# Fitting an antibody to a helical face of a terminase

One target arginine stands out at this site, held between both antibody chains by backbone hydrogen bonds, a tyrosine ring and a salt bridge. It belongs to a terminase from a viral metagenome. All structures and binding outcomes here are predicted by computation, not measured.

Target sequence: MATDSYTYGLSREEGQRLLVYRRALSAARTLLPHSPATHEVTAALSLALLDLLNLRDERRRDESRHQEEEHVEAMREEASRG

Starting antibody Fv: VH: QVQLKESGPGLVAPSQSLSITCTVSGFSLTSYSVNWVRQPPGKGLEWLGMILGNGGTAYNSALKSRLSISKDNSKSQVFLKMNSLHTDDTARYYCARNQTFGLGYWGQGTTLTVSS VL: DIQMTQSPASLSASVGETVTITCRASGNIYNFLAWYQQKQGKSPQLLVYYSDALEDGVPSRFSGSGSGTQYSLKINSLQPEDFGSYYCQHSLGLRLTFGGGTKLEIK

Folding the sequences together gives this model.
Amino acid sequence: MATDSYTYGLSREEGQRLLVYRRALSAARTLLPHSPATHEVTAALSLALLDLLNLRDERRRDESRHQEEEHVEAMREEASRG
Amino acid sequence: QVQLKESGPGLVAPSQSLSITCTVSGFSLTSYSVNWVRQPPGKGLEWLGMILGNGGTAYNSALKSRLSISKDNSKSQVFLKMNSLHTDDTARYYCARNQTFGLGYWGQGTTLTVSS
Amino acid sequence: DIQMTQSPASLSASVGETVTITCRASGNIYNFLAWYQQKQGKSPQLLVYYSDALEDGVPSRFSGSGSGTQYSLKINSLQPEDFGSYYCQHSLGLRLTFGGGTKLEIK
């Protein structure tokens, strides 16, 4: 069940939080089909999922920016030779 | 790098209103929830409320009649407003960002003293 | 509304000892519980989330446990830098409630 964050394209932090989220989701699915707390559990899980997805999206944007910066630097080095 | 910083008036008279600003950097307010927490001198932490990325709000039920949380996403600012101040509202006020199942990032806090 | 009762309110212990701080919720919080450390004059810092998951960078001598209405934070081999105040907080739903805190003093 546990997965390496690199294996799924996730940072270490993303991977650890995903594993905890999956535990929480699994517990919710087995415990509360008709509980008065179903709405509160659902809200807490929804907020946690949004935070996790946003953490992943911020990392992807940072990686894309870094790749573009490397491309621009390579183009500048080629131009300076010519 | 995620940072939050509170700023407020420092000293306010009873019955007046409070406005404290949380200025954030390193993340978008449309993506994350920001919470307000206060701590009276020598006492524990008290959650006041939060504003979600989409603008929805939730409040401590004991204080909700006096609280309003809003934000300006383009300025990266979250606002706490509290009406009808009492001396019991004297506290350090923090803003903090959610991070899956907890408040992972906190500002340094700003002190409000309510005194005549 | 779910209330959090934290005990003990204060605790004095020696370096190297193991201490346990407890929180009781007035209703089931389904492991939606976090622990925070606050050193004198500083902002709180998250230690544990979802009852037992350690925040990145927190020493492994800290551990959280519990389920239902009863939760604990354990600090093994207490170090001088561990003194300060500790708070639990439930995060069930969209309303959050802190426990009353525990002041940990090093003898």

H: and L: mark the binder's heavy and light chains, and residues without a prefix are the target's. Numbering runs sequentially along each chain.

At the start, H:Gln99, H:Thr100, L:Tyr49 and L:Glu55 surround that arginine, Arg17. H:Phe101 lies on a hydrophobic patch formed by Val20, Tyr21, Ala24, Leu45 and Ala48, while CDR-H1 meets a polar edge around Asn54 and Glu58. Each step makes substitutions in the incumbent, the best design so far.

## The polar edge and the light-chain aromatics

Q: In step 1, is the variant with H:Y32R and L:Y30G expected to keep, gain or lose binding?

A: It is likely to keep it, and the starting design remains the incumbent. H:Tyr32 hydrogen-bonds to Glu58 and the Leu55 backbone; arginine instead forms salt bridges with Asp51 and Glu58, a natural match for this acidic edge. Glycine gives up the contacts of L:Tyr30 with Ala37 and Val41. A gain may offset a loss, or both may matter little.

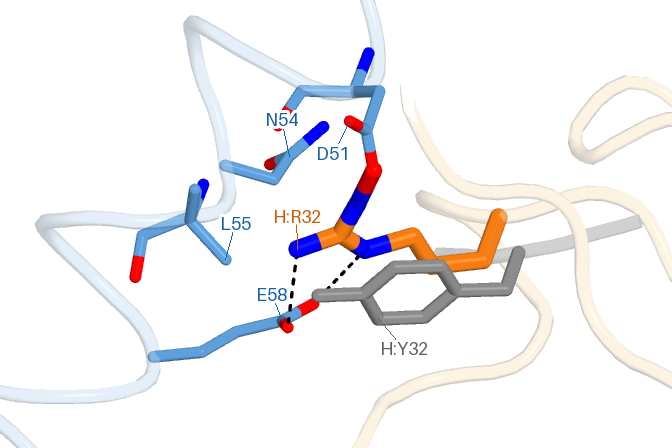
H:Y32R near Asp51, Asn54, Leu55 and Glu58, with the old side chain gray, the new one orange and target residues blue. Only one of the repeated predictions is pictured each time, with dashes for its possible hydrogen bonds; some don't hold up in repeat predictions, and the text doesn't count them.

Q: Is predicted binding preserved, improved or reduced by H:S33F and L:Y50E in step 2?

A: Greatly reduced, with no reliable binding arrangement. L:Tyr50 covers Val20, Arg23 and Ala24, and glutamate probably suits that largely nonpolar surface poorly despite the nearby arginine. H:Ser33 only grazes Leu47, but a phenyl ring there may be too bulky.

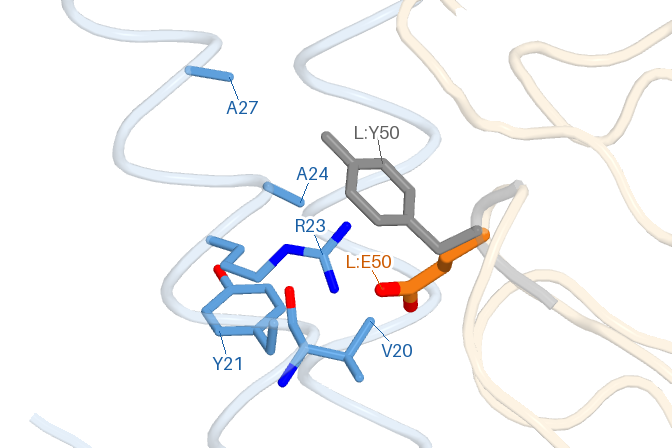
L:Y50E laid onto the incumbent's pose, beside Val20, Arg23 and Ala24.

Q: Is the step 3 variant, with H:T100Q, L:Y30W and L:F32L, predicted to bind worse than the incumbent?

A: Yes, far worse, and its position on the target is uncertain. H:Thr100 rests against Arg17 and Ala48 while its backbone bonds to Arg17 and Asp51, a fit that the longer glutamine could disturb. Leucine may cover Val41, Ala44 and Leu45 less well than L:Phe32, and tryptophan adds bulk where L:Tyr30 meets Ala37 and Val41.

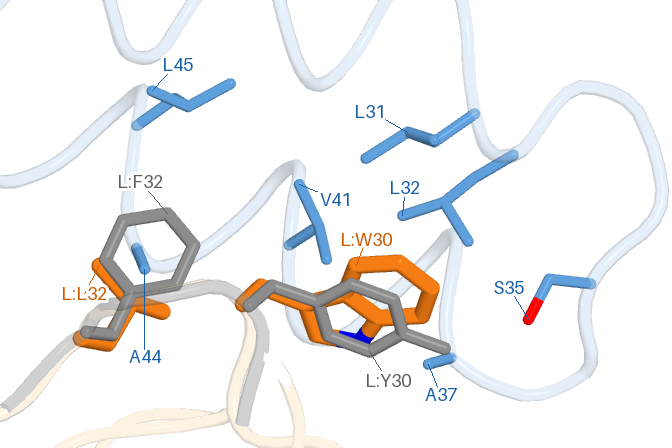
L:Y30W and L:F32L overlaid on the incumbent's pose, near Ala37, Val41, Ala44 and Leu45.

Q: What do L:Y50H and L:E55A do to the modelled strength of the complex in step 4?

A: They weaken it sharply, leaving no trustworthy structure. Alanine cannot make the salt bridge that joins L:Glu55 to Arg17, and histidine offers Val20, Arg23 and Ala24 a smaller, more polar ring than L:Tyr50. Either change could be responsible.

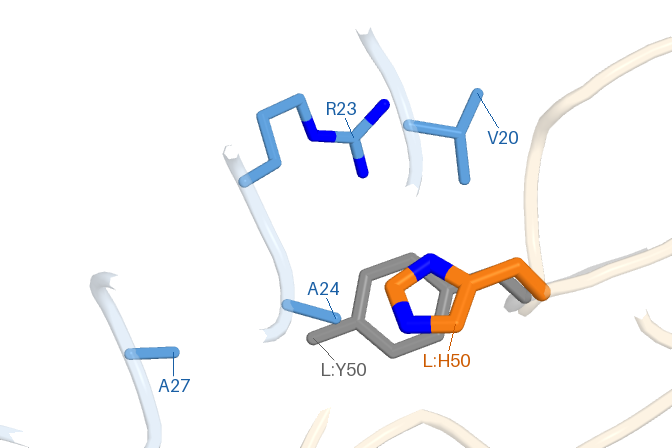
L:Y50H placed on the incumbent's pose, with Val20, Arg23, Ala24 and Ala27.

## The heavy-chain loops around Leu47 and Asp51

Q: With H:L52Q and H:A58N in step 5, should we expect binding to be kept, gained or lost?

A: A gain is likely, and this variant becomes the incumbent. H:Leu52 only brushes Leu47, whereas glutamine settles against it, perhaps using its methylene groups while its amide stays solvated. H:Tyr32 also gains contact with Asp51. Neither H:Ala58 nor H:Asn58 steadily touches the target, though an indirect contribution remains possible.

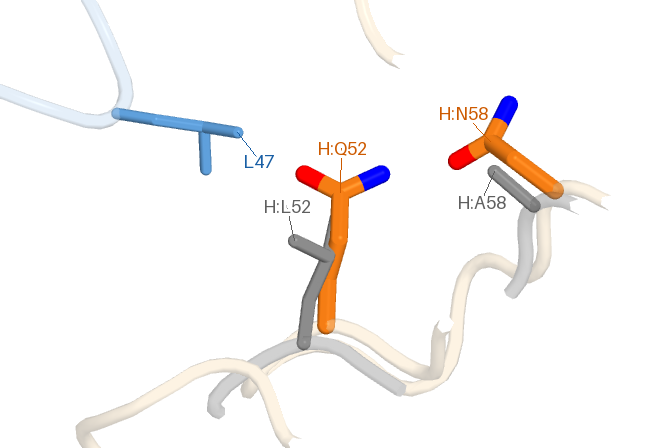
H:L52Q and H:A58N shown with Leu47.

Q: After H:S31D, H:R97Y and H:N98G in step 6, is computed binding preserved, improved or reduced?

A: Much reduced, with no dependable placement of the antibody. H:Ser31 bonds to Asn54 through its backbone, and aspartate would bring negative charge to an already acidic edge. H:Arg97 has no stable target contact and H:Asn98 only skims Leu47 and Asp51, so replacing them may instead alter the shape of CDR-H3.

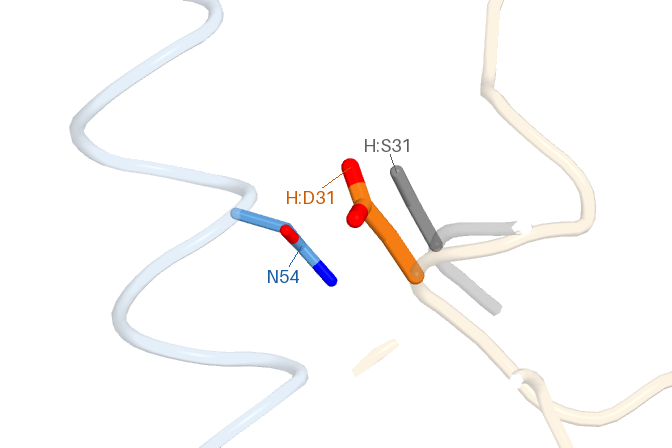
H:S31D laid onto the incumbent's pose, next to Asn54.

Q: Do H:M50Y and H:Q52W in step 7 make a worse predicted binder than the incumbent?

A: Yes, worse. Tryptophan still lies against Leu47, but tyrosine loses the faint touch that H:Met50 has there. H:Phe101 also loses contact with Ala24 and Leu45, and H:Tyr32 with Asp51, suggesting that the added bulk shifts neighbouring loops.

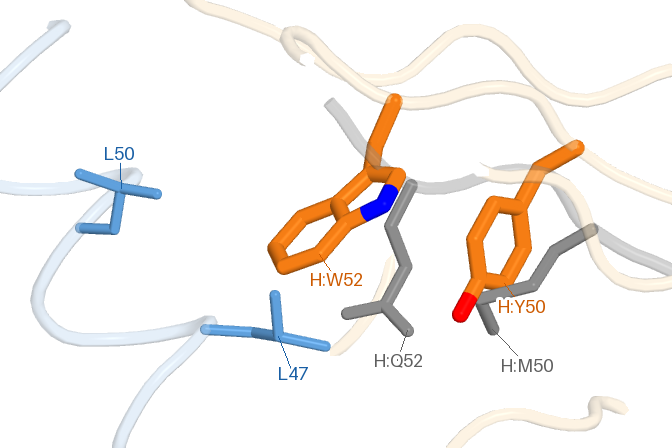
H:Q52W and H:M50Y with Leu47 and Leu50.

Q: How do H:T100K and L:L92V in step 8 affect the predicted strength of the complex?

A: They weaken it greatly, and the variant's contacts cannot be trusted. Lysine might seem a partner for Asp51, but it must fit where the compact H:Thr100 meets Ala48 and the positive Arg17. Like step 3, this hints at limited room. Valine also shortens the reach of L:Leu92 toward Glu40 and Val41.

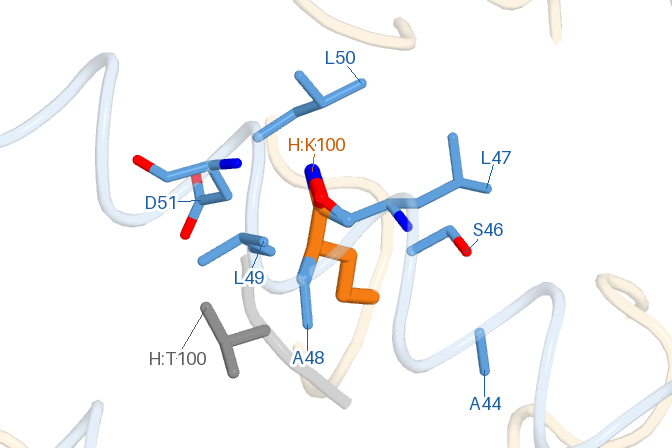
H:T100K among Ala44, Leu47, Ala48 and Asp51.

## The hydrophobic surface around Val20 and Val41

Q: Would you expect the step 9 variant, with H:M50Y and L:A53Y, to keep, gain or lose binding?

A: It is likely to lose a great deal. L:Ala53 touches only Val20, while tyrosine also reaches Gln16 and hydrogen-bonds to Arg23. As in step 7, H:Tyr50 finds no steady partner and H:Tyr32 loses Asp51. These contacts do not explain so large a drop, although H:M50Y is common to both setbacks.

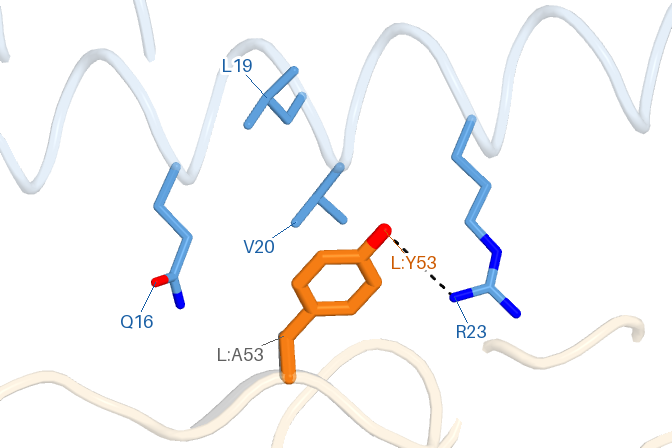
L:A53Y beside Gln16, Leu19, Val20 and Arg23.

Q: Do H:F101L, L:Y30R and L:F32T in step 10 leave modelled binding preserved, improved or reduced?

A: Severely reduced, and no convincing complex emerges. H:Phe101 covers the central hydrophobic patch, and L:Tyr30 and L:Phe32 extend that cover over Ala37, Val41 and Ala44. Smaller or charged replacements probably dismantle this aromatic surface, though their individual effects cannot be separated.

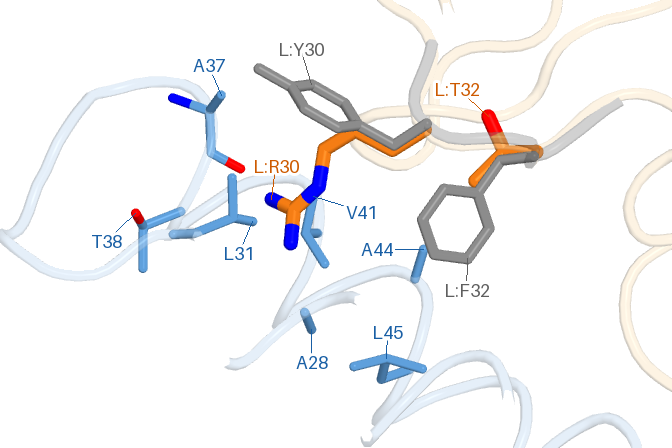
L:Y30R and L:F32T overlaid on the incumbent's pose, near Ala37, Val41, Ala44 and Leu45.

## The charged flanks at Asp57 and Arg17

Q: Is the step 11 variant, with H:S31R and H:S33V, expected to bind worse than the incumbent?

A: No, it is predicted to bind better and becomes the incumbent. Arginine keeps serine's backbone hydrogen bond to Asn54, adds side-chain contact there and forms a salt bridge with Asp57. These gains plausibly outweigh its closeness to the like-charged Arg61 and the lost contact between H:Tyr32 and Asp51. L:Tyr30 also picks up Ser35. H:Val33 only grazes Leu47, as serine does, so its share is unclear.

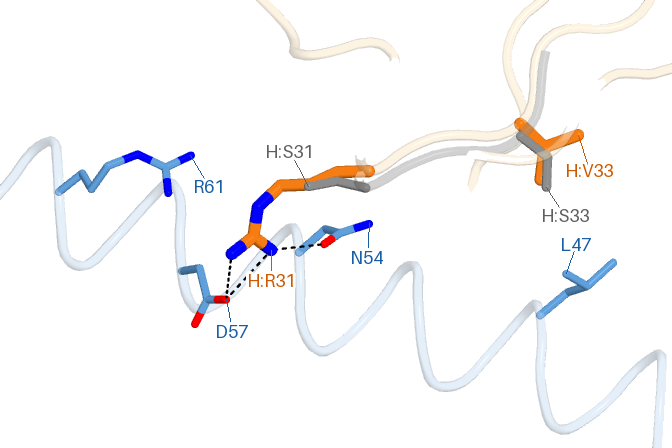
H:S31R and H:S33V with Leu47, Asn54, Asp57 and Arg61.

Q: What happens to the computed strength of the complex with H:Q99D and L:Y50M in step 12?

A: It falls steeply, and the binding geometry is unresolved. H:Gln99 lies along Arg17 and bonds to it through the backbone. Aspartate offers a complementary charge but is shorter and may be repelled by Glu13. Methionine is hydrophobic, yet lacks the flat ring that L:Tyr50 spreads over Val20, Arg23 and Ala24.

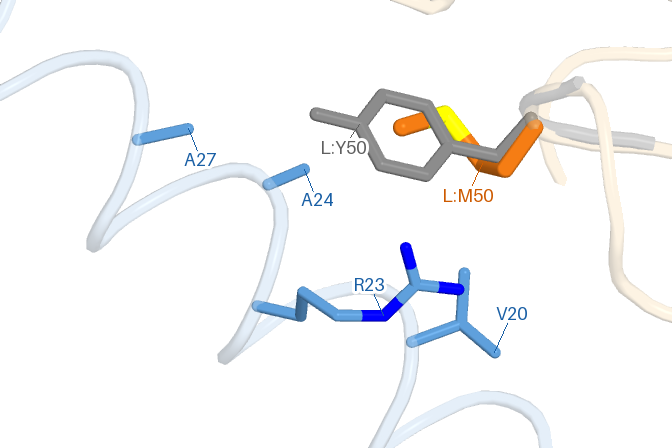
L:Y50M placed on the incumbent's pose, beside Val20, Arg23, Ala24 and Ala27.

Q: Following L:Y49D and L:Y50L in step 13, is predicted binding preserved, improved or reduced?

A: Heavily reduced, without a credible bound structure. L:Tyr49 hydrogen-bonds to Gln16 and leans on Arg17 and Val20, next to L:Tyr50. Removing both rings probably uncovers Val20 while placing a charge beside it.

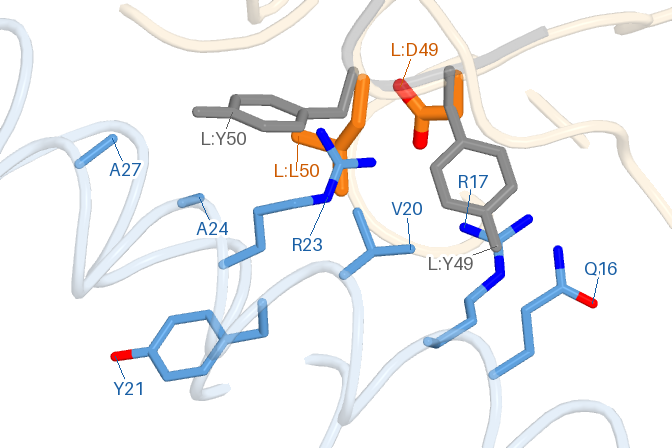
L:Y49D and L:Y50L laid onto the incumbent's pose, near Gln16, Arg17, Val20 and Arg23.

Q: In step 14, are H:Y32R and L:Y49V expected to keep, raise or lower binding?

A: They are likely to keep it about level, so the incumbent stays. Arginine again trades tyrosine's hydrogen bond to Glu58 for salt bridges with Asp51 and Glu58. Valine loses Gln16 and Arg17 and scarcely reaches Val20. The CDR-H3 backbone bonds to Arg17 also disappear, though H:Gln99 gains a side-chain bond to it. L:Tyr49 therefore seems replaceable, at least in this pairing.

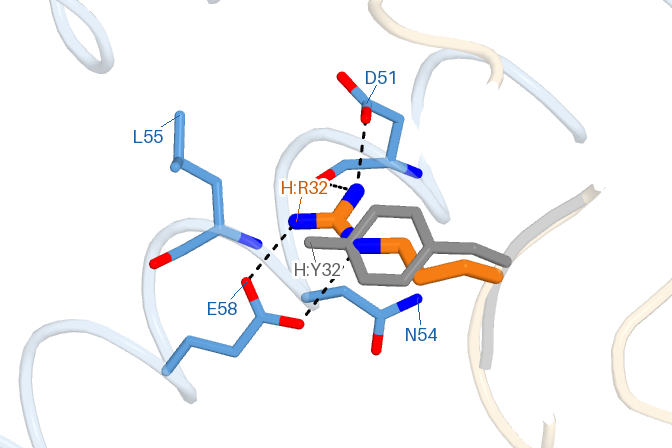
H:Y32R with Asp51, Asn54, Leu55 and Glu58.

## CDR-L3 and the helix from Glu40 to Asp51

Q: With H:Y32Q, L:Y30K and L:L92K in step 15, is modelled binding worse than the incumbent's?

A: Yes, far worse, with no settled way of docking. L:Tyr30 contacts Ser35, Ala37 and Val41, and L:Leu92 contacts Glu40 and Val41. Lysines around the nonpolar Val41 may cost more than any attraction to Glu40 returns. Glutamine also removes the ring that H:Tyr32 sets against Asn54 and Glu58.

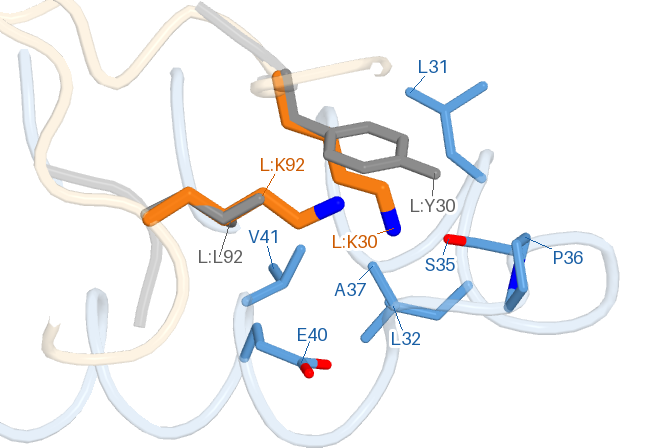
L:Y30K and L:L92K overlaid on the incumbent's pose, near Ser35, Ala37, Glu40 and Val41.

Q: What do H:N98H, L:S91N and L:L96W do to the predicted strength of the complex in step 16?

A: They strengthen it, and all are carried forward. Histidine hydrogen-bonds to Asp51, which H:Asn98 hardly reaches, and tryptophan meets Leu47 where L:Leu96 has no steady contact. L:Asn91, like serine, only skims Ala44. Elsewhere, H:Gln99 gains Leu55 and L:Tyr30 shifts from Ser35 to Leu31. The larger side chains plausibly close gaps, but none can take sole credit.

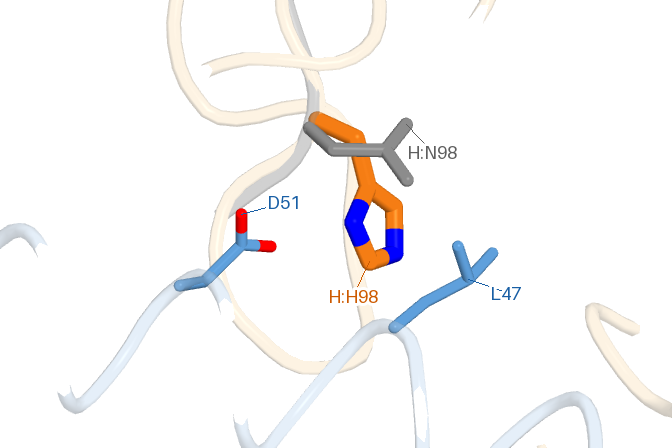
H:N98H beside Leu47 and Asp51.

## The whole interface

The step 16 design is the overall best, predicted to bind far better than the start. It carries H:S31R, H:S33V, H:L52Q, H:A58N, H:N98H, L:S91N and L:L96W.

Final sequence: VH: QVQLKESGPGLVAPSQSLSITCTVSGFSLTRYVVNWVRQPPGKGLEWLGMIQGNGGTNYNSALKSRLSISKDNSKSQVFLKMNSLHTDDTARYYCARHQTFGLGYWGQGTTLTVSS VL: DIQMTQSPASLSASVGETVTITCRASGNIYNFLAWYQQKQGKSPQLLVYYSDALEDGVPSRFSGSGSGTQYSLKINSLQPEDFGSYYCQHNLGLRWTFGGGTKLEIK

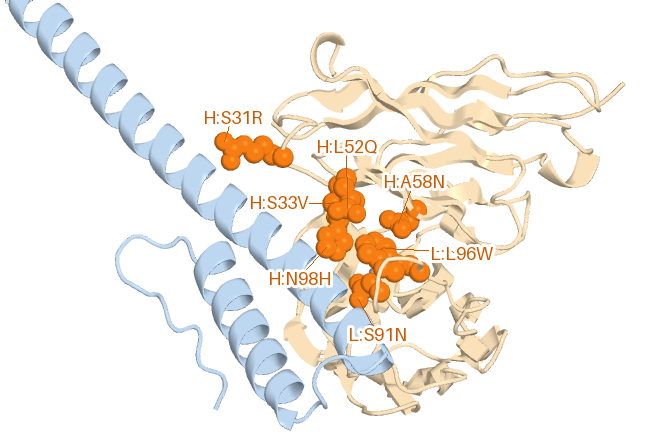
The final complex, with the target pale blue, the binder pale orange and side chains that differ from the start as orange spheres.

Because every step combines substitutions, the preferences at single positions are inferences. The predictions favor an aromatic core: H:Phe101 on the central patch, L:Phe32 over Val41, Ala44 and Leu45, and L:Tyr50 over Val20, Arg23 and Ala24. They also favor keeping nonpolar L:Leu92 beside Val41, and neutral H:Gln99, compact H:Thr100 and acidic L:Glu55 around Arg17.

Predicted gains come with side chains that reach partners previously missed or only grazed: positive H:Arg31 for Asp57, hydrogen-bonding H:His98 for Asp51, and H:Gln52 and L:Trp96 for Leu47. H:Tyr32, L:Tyr30 and L:Tyr49 tolerate certain paired changes without a net benefit.

The predictions disfavor combinations that strip the core rings, lengthen H:Thr100, put positive charge beside Val41 or introduce H:M50Y. Extra contacts alone, such as those of L:Tyr53, are no guarantee; the favored designs extend the interface while leaving its core intact.